Editing an antibody against an Lrp/AsnC ligand binding domain

The target was an Lrp/AsnC ligand binding domain-containing protein from Nocardioides, possibly just one domain of it. Its site combined a helix with a neighboring strand, offering hydrophobic side chains, charged groups and exposed backbone.

Target sequence: MTAFLTLEIRQGAGHEAVAEHLATIPEVLEAHTITGAGDMWARVVARSNADLQRVIDQVLADPGIERSTTVIALAAQIDHRVLPLARTAAGLSQS

Starting antibody Fv: VH: EVQLVESGGGLVQPGGSLRLSCAASGFTVSTYDIHWVRQAPGKGLEWVASISPLLSSTSYADSVKGRFTISADTSKNTAYLQMNSLRAEDTAVYYCARDYEPAYQVEDDGAGVPYWGQGTLVTVSS VL: DIQMTQSPSSLSASVGDRVTITCRASQSIYNRLAWYQQKPGKAPKLLIYSASTLQSGVPSRFSGSRSGTDFTLTISSLQPEDFATYYCQQHQYFGLIITFGQGTKVEIK

Predicted complex (target, then binder):
Amino acid sequence: MTAFLTLEIRQGAGHEAVAEHLATIPEVLEAHTITGAGDMWARVVARSNADLQRVIDQVLADPGIERSTTVIALAAQIDHRVLPLARTAAGLSQS
Amino acid sequence: EVQLVESGGGLVQPGGSLRLSCAASGFTVSTYDIHWVRQAPGKGLEWVASISPLLSSTSYADSVKGRFTISADTSKNTAYLQMNSLRAEDTAVYYCARDYEPAYQVEDDGAGVPYWGQGTLVTVSS
Amino acid sequence: DIQMTQSPSSLSASVGDRVTITCRASQSIYNRLAWYQQKPGKAPKLLIYSASTLQSGVPSRFSGSRSGTDFTLTISSLQPEDFATYYCQQHQYFGLIITFGQGTKVEIK
Repeated sequence: MTAFLTLEIRQGAGHEAVAEHLATIPEVLEAHTITGAGDMWARVVARSNADLQRVIDQVLADPGIERSTTVIALAAQIDHRVLPLARTAAGLSQS
Repeated sequence: EVQLVESGGGLVQPGGSLRLSCAASGFTVSTYDIHWVRQAPGKGLEWVASISPLLSSTSYADSVKGRFTISADTSKNTAYLQMNSLRAEDTAVYYCARDYEPAYQVEDDGAGVPYWGQGTLVTVSS
Repeated sequence: DIQMTQSPSSLSASVGDRVTITCRASQSIYNRLAWYQQKPGKAPKLLIYSASTLQSGVPSRFSGSRSGTDFTLTISSLQPEDFATYYCQQHQYFGLIITFGQGTKVEIK
């Protein structure tokens, strides 16, 4: 299952240090510093609802993270992909 | 206003069955987690079962697994606890309760379980 | 499974006393701890959530704190209406698991 986290970073904590922490967690597939609501956004995966709780607890173990908000992906409509873009850049499609 | 009203309690013999209802108003049961919590006379609070209709998941305390079934009927905005193979130790006041937040977006620090019904008494005796 | 060890099981105190009740979780639960007050014949009432956040309408004499897996409910100046049983509760939101402490009965001398 997939979930999306929005992280609020404690004032004075560095985004780079939080990102280093997140990089130690295999279930964190990507993370970005963002505009809008929150300071960072992350895509995480888990085997089950109980496993998701474990992953979120590992994320929150960094004291630089003040809070998180979790939204669950109910269905994948398009999976992460790069091949169509690579084909366009190589001229293989009529793009 | 959020309200939860339990019904269906009563006297039942050991081995019997009973279905409790938790009628909800002021919110839609389909988007919130609902819990059943019981309290035997003179005893503490014991969690029994939970349902997340949005995530299509249920959970049960070991003491009731295989005997109790939690469900929800969104068309009636009601949650249910089907209790089978009742035992004397199932005698308790049964509460239904709701999380503060909808199940589709959860904050890490949580907001507890602020909404409770008045409870319904189940007595299992011969 | 997460176990919640609540202490004491009962205490006696006088009006105006500072009262402290503790809960220990068997593993990290971050801030996912709530405190409830229950009076005889009534449903539990949420006092504190997220370890230290006061629920709306709860008097400021109630406070909560966390140190690692140790959680504390404090009543700074006990009032006659505070005679009740208090429960801590953890909640694994995504796993749908709730665990209560065994309760602390507060009696007024």

Numbering runs sequentially along each chain, without an antibody scheme. Binder residues are marked heavy or light, and the rest belong to the target. Every structure and outcome here came from a computer prediction, not a bench experiment.

In the starting model, CDR-H3 ran along the target strand, where heavy V106 and D108 paired backbones with target T70 and S68. Light F94 lay between the helix and strand. Salt bridges joined heavy E107 to target R67 and light R32 to target D57. Each round edited the best design so far.

Round 1. Light Y30S shrank a CDR-L1 tyrosine that rested against target L60. The edit was predicted to be neutral and was not kept. Serine made no consistent contact, while the light F94 backbone gained a hydrogen bond to target Q53. The tyrosine apparently offered little net benefit.

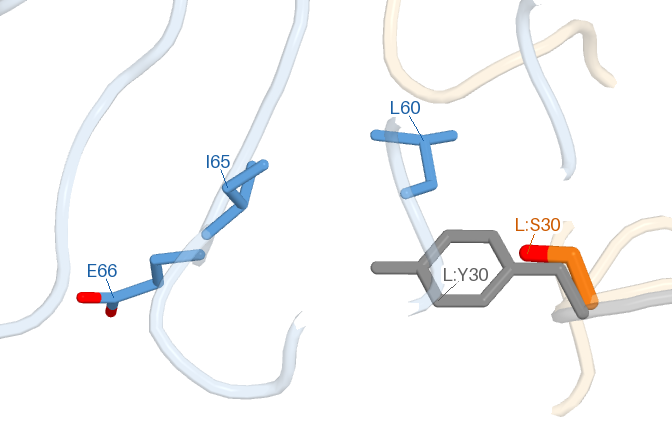
Light Y30S near target L60, I65 and E66, with the old side chain gray, the new one orange and target residues blue. The close-ups each come from a single predicted structure, whose polar contacts are dashed; the text follows the consensus of the predictions, so the two can differ.

Round 2. Light Y30F removed only the hydroxyl from that tyrosine beside target L60. This gave a better predicted binder, which became the best design so far. The ring still met L60, and heavy D108 shifted from target L60 to I56, trading a hydrogen bond to the S68 backbone for one to T70. A purely nonpolar ring may have suited the leucine surface better.

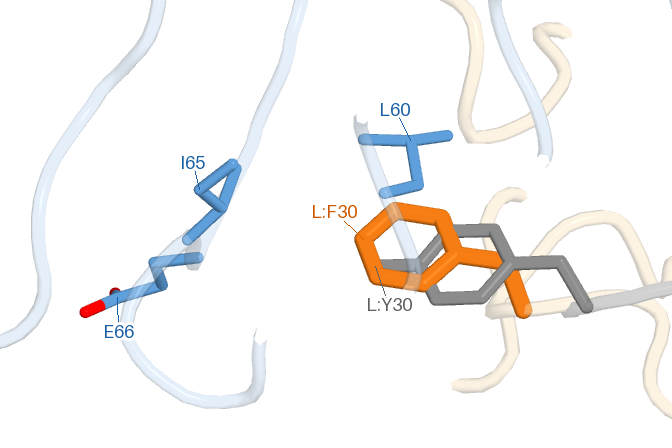
Light Y30F beside target L60, I65 and E66.

Round 3. Light G95L added a side chain in CDR-L3, where glycine only grazed target N49 and Q53. It was expected to help and was carried forward. Leucine lay against target A50 and Q53, probably covering helix surface that glycine had left open. Light F30 also reached target I65 and E66, and heavy E107 hydrogen-bonded to target T69.

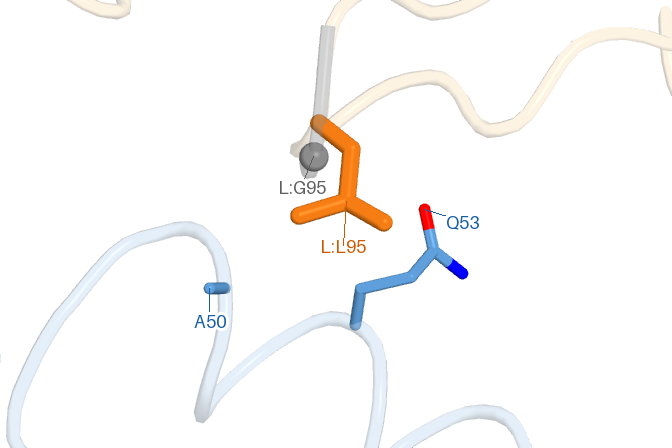
Light G95L with target A50 and Q53.

Round 4. Light F30Y restored the hydroxyl to a ring now touching target L60, I65, E66 and R67. The variant underperformed in silico and was dropped. Tyrosine kept L60 and hydrogen-bonded to the E66 backbone, but that bond apparently did not repay the loss of broader packing.

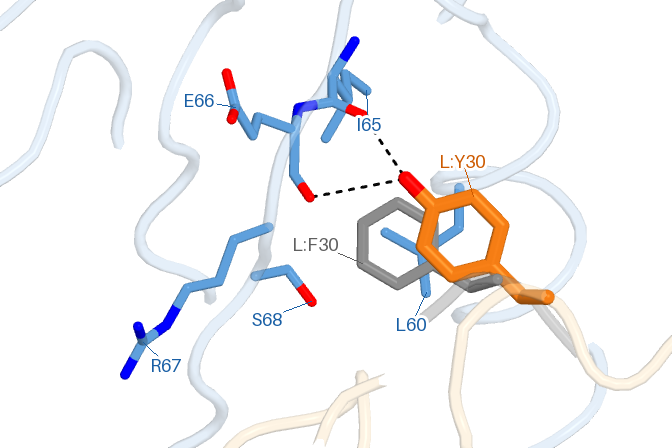
Light F30Y among target L60, I65, E66, R67 and S68.

Round 5. Light F30L put a branched side chain in place of the ring spanning target L60 and I65 through R67. It was predicted to bind worse, so phenylalanine stayed. Leucine reached only L60, suggesting that hydrophobicity alone was insufficient. The heavy chain also lost hydrogen bonds to target N49 and T69 and a salt bridge to R67.

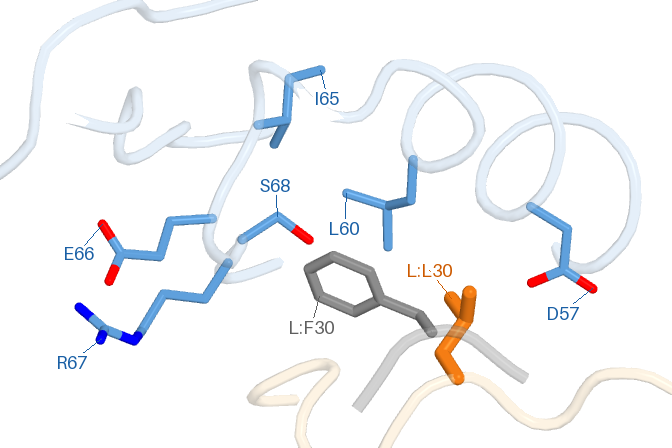
Light F30L with target D57, L60 and I65 through S68.

Round 6. Heavy Q105E + light F30Y changed a CDR-H3 glutamine lying against target T69 and the ring covering target L60 and I65 through R67. The pair was expected to hurt and was discarded. Glutamate still touched T69, but tyrosine retained only L60, and hydrogen bonds to target N49 and T69 disappeared. Since light F30Y had underperformed alone, the glutamate's own effect remained unclear.

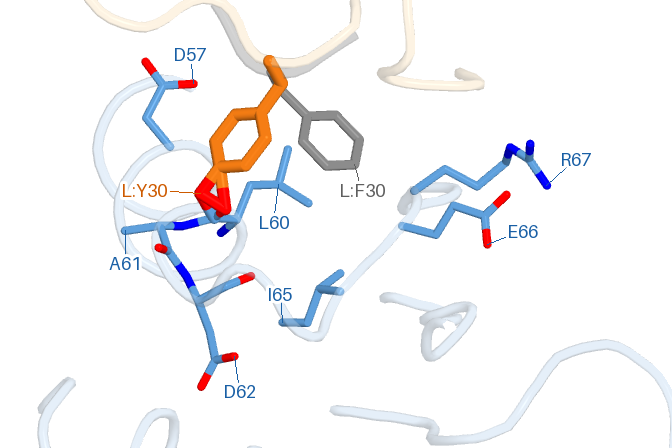
Light F30Y near target D57, L60, I65, E66 and R67.

Round 7. Light F30K brought a flexible, charged side chain to the ring's place against target L60 and I65 through R67. The result was a poorer predicted binder and was set aside. Lysine touched L60 and hydrogen-bonded to the backbones of target L60, D62 and I65. However, heavy D108 moved from target I56 to L60 and lost hydrogen bonds to S68 and T70. Those losses, with the missing ring, may have outweighed the new bonds.

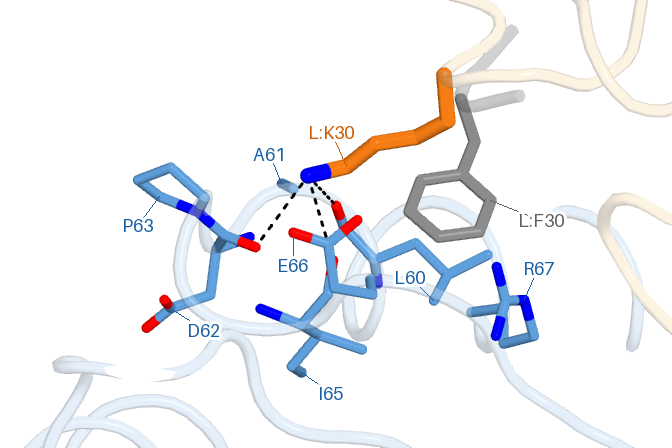
Light F30K beside target L60 through P63 and I65 through R67.

Round 8. Light Y93F altered a CDR-L3 residue whose backbone hydrogen-bonded to target Q53. Predicted binding was essentially unchanged, and tyrosine stayed. The bond survived, as one would expect of a contact that did not use the hydroxyl.

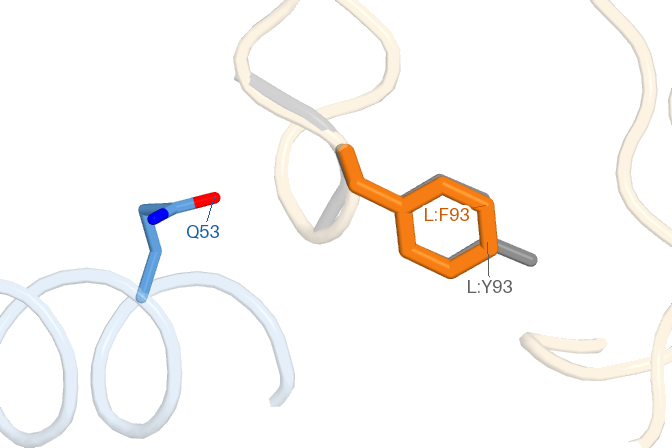
Light Y93F next to target Q53.

Round 9. Heavy V106I enlarged the valine that paired backbones with target T70. It performed about equally in silico and was not adopted. Isoleucine preserved the pairing and added packing against target T70 and I72, which evidently brought little advantage.

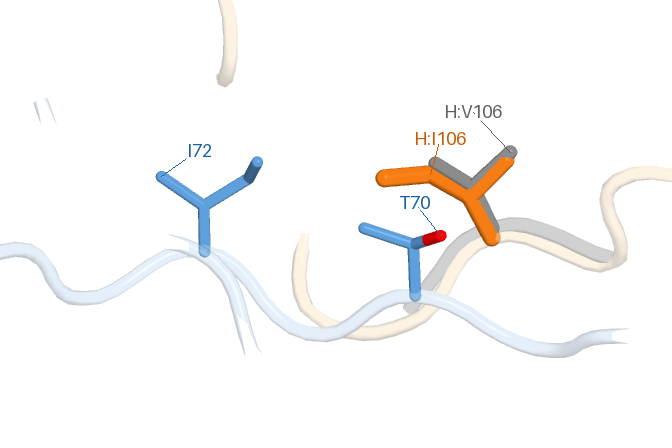
Heavy V106I with target T70 and I72.

Round 10. Light F94D substituted aspartate for the ring nestled among target L52, Q53, I56, T70 and I72. The design was predicted to bind far worse and was rejected. No reliable bound arrangement emerged, so its contacts could not be read. A short, charged side chain probably left this largely hydrophobic patch unfilled and was costly to bury.

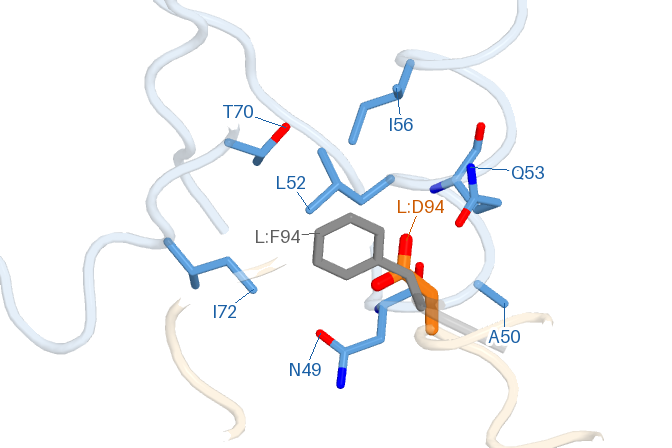
Light F94D with target N49, A50, L52, Q53, I56, T70 and I72.

Round 11. Heavy D109N neutralized a CDR-H3 aspartate that leaned on target R67 and formed a salt bridge with it. The edit was predicted to be beneficial and joined the best design so far. Asparagine hydrogen-bonded to the target E66 backbone, heavy E107 settled against target R67, and light F30 shifted from target I65 to D57. Hydrogen bonds to target N49 and T69 were lost. An amide may have suited the strand's backbone better, though these mixed changes gave no clear explanation.

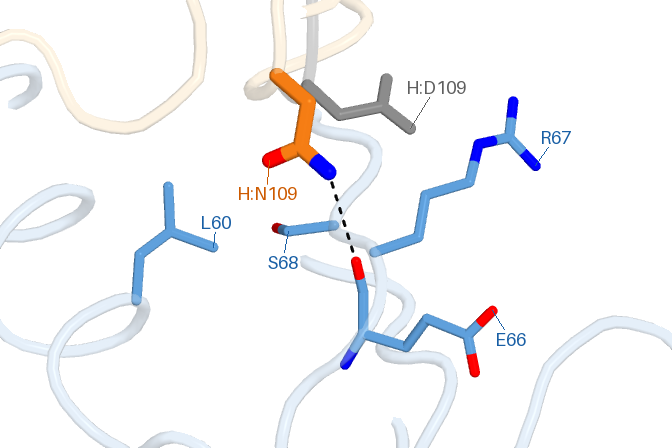
Heavy D109N near target L60, E66, R67 and S68.

Round 12. Heavy V106Y placed an aromatic ring at the position paired with the target T70 backbone. It underperformed in silico, so valine remained. The pairing held, but the ring added no packing. Despite new hydrogen bonds elsewhere, heavy L54 left target I72 and heavy E107 lost its packing against target R67. Tyrosine may have been too bulky for a space that tolerated isoleucine.

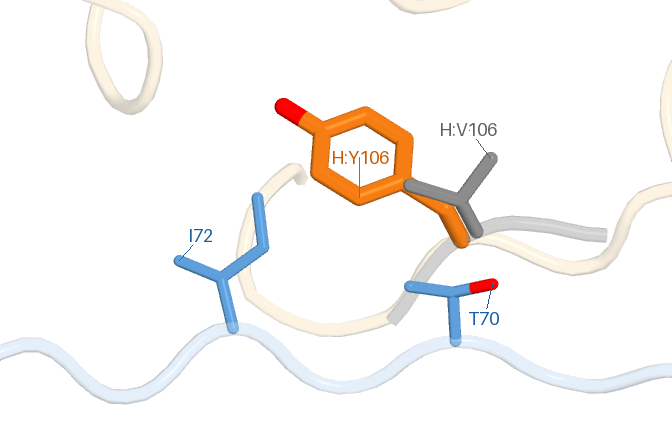
Heavy V106Y beside target T70 and I72.

Round 13. Light F94Y added a hydroxyl to the ring contacting target N49, L52, Q53, I56, T70 and I72. The prediction was neutral, and phenylalanine was retained. Tyrosine lost N49 and I72 but kept the rest, including the backbone bond to Q53. Set beside the aspartate result, this suggested that the aromatic ring was what mattered.

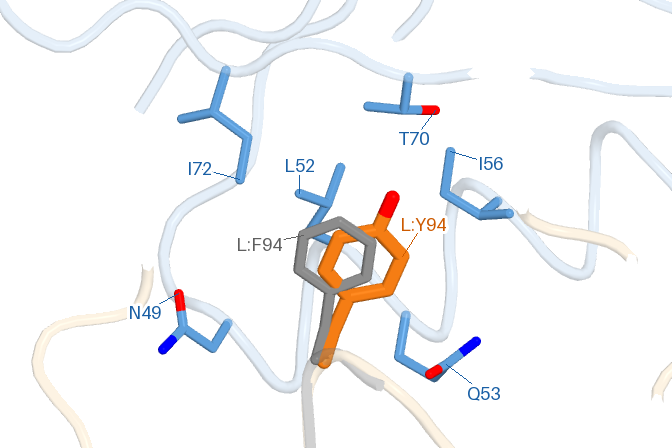
Light F94Y among target N49, L52, Q53, I56, T70 and I72.

Round 14. Heavy S57Y enlarged a CDR-H2 serine that just brushed target N49. Predicted to be deleterious, it went no further. Tyrosine engaged N49 no more than serine had, and heavy L54 lost contact with target I72, perhaps because the added bulk displaced the loop.

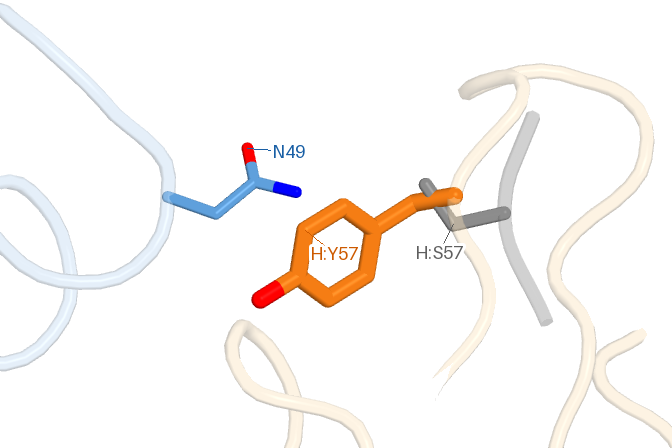
Heavy S57Y near target N49.

Round 15. Heavy D108T replaced an aspartate that sat against target I56 and S68, paired backbones with S68, and hydrogen-bonded to the S68 and T70 side chains. This made a poorer predicted binder, and aspartate stayed. Threonine kept I56 and bonded to the S68 backbone, but lost the bonds to both hydroxyls. These probably mattered more than the contacts CDR-H2 gained with target N49.

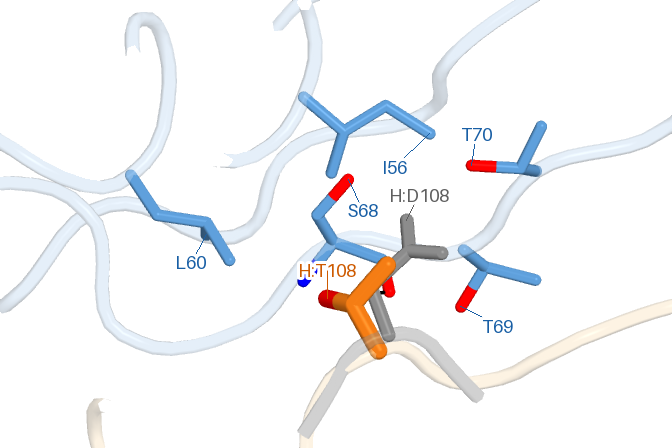
Heavy D108T with target I56, L60, S68, T69 and T70.

Round 16. Light F30Y returned in a changed setting, with the ring now against target D57, L60 and A61. It was again expected to hurt and was left out. Tyrosine kept those contacts and added a hydrogen bond to the D57 backbone, so the contacts did not explain the result.

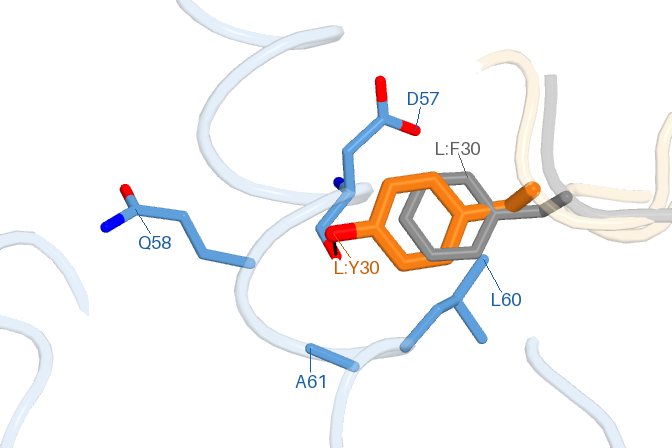
Light F30Y beside target D57, Q58, L60 and A61.

Round 17. Heavy E107P + light F30I replaced the glutamate salt-bridged to target R67 and the ring touching target D57, L60 and A61. Together they outperformed the best design so far in silico and were kept. Proline only skimmed target S68, while isoleucine held D57 and L60. Heavy N109 settled against target R67 and moved its hydrogen bond from the E66 backbone to that of S68, and the light Y93 backbone bonded to target Q53. Proline may have stiffened CDR-H3 in a useful shape, but neither edit was tested alone.

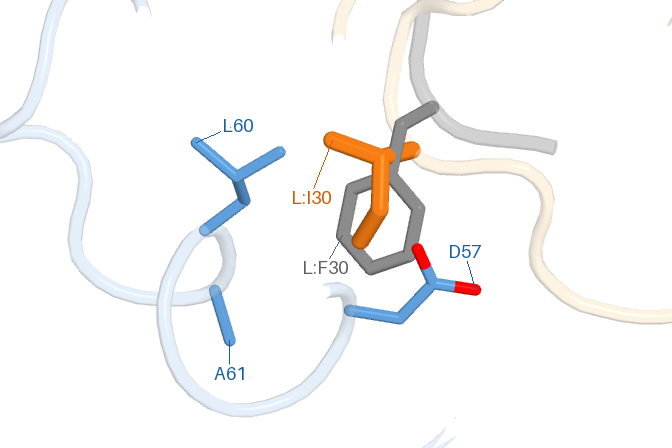
Light F30I with target D57, L60 and A61.

The best design overall carried heavy E107P + heavy D109N + light Y30I + light G95L. It was a far better predicted binder than the start, with a confidently modelled interface.

Final sequence: VH: EVQLVESGGGLVQPGGSLRLSCAASGFTVSTYDIHWVRQAPGKGLEWVASISPLLSSTSYADSVKGRFTISADTSKNTAYLQMNSLRAEDTAVYYCARDYEPAYQVPDNGAGVPYWGQGTLVTVSS VL: DIQMTQSPSSLSASVGDRVTITCRASQSIINRLAWYQQKPGKAPKLLIYSASTLQSGVPSRFSGSRSGTDFTLTISSLQPEDFATYYCQQHQYFLLIITFGQGTKVEIK

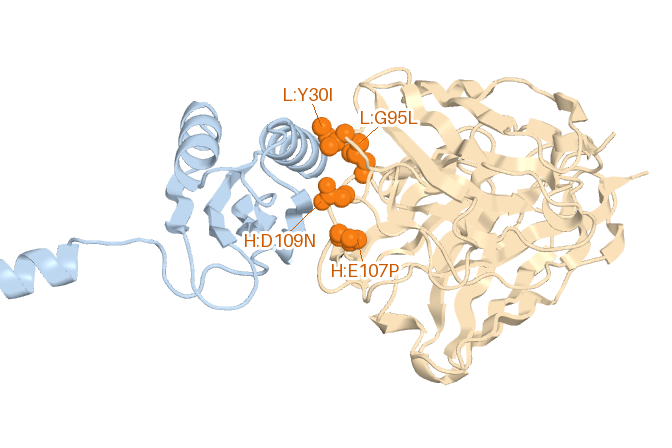
The whole final complex, with the target pale blue, the binder pale orange and side chains that differ from the start as orange spheres.

Against this target, the predictions favored an aromatic ring at light 94, bridging target L52, Q53 and I56 on the helix and T70 on the strand. Around it, they favored leucine at light 95 over target A50 and a nonpolar side chain at light 30 against target L60. That meant phenylalanine, or isoleucine when paired with proline at heavy 107, since leucine fell short. Light R32 retained its salt bridge to target D57 but was never edited.

Along the strand, the predictions favored backbone pairing through heavy 106 and 108, with valine or isoleucine at the former and aspartate at the latter to reach the target S68 and T70 hydroxyls. Asparagine was preferred to aspartate at heavy 109, and salt bridges to target R67 appeared dispensable. The models argued most strongly against aspartate at light 94, and also against tyrosine at heavy 57 or 106, threonine at heavy 108, and lysine or tyrosine at light 30.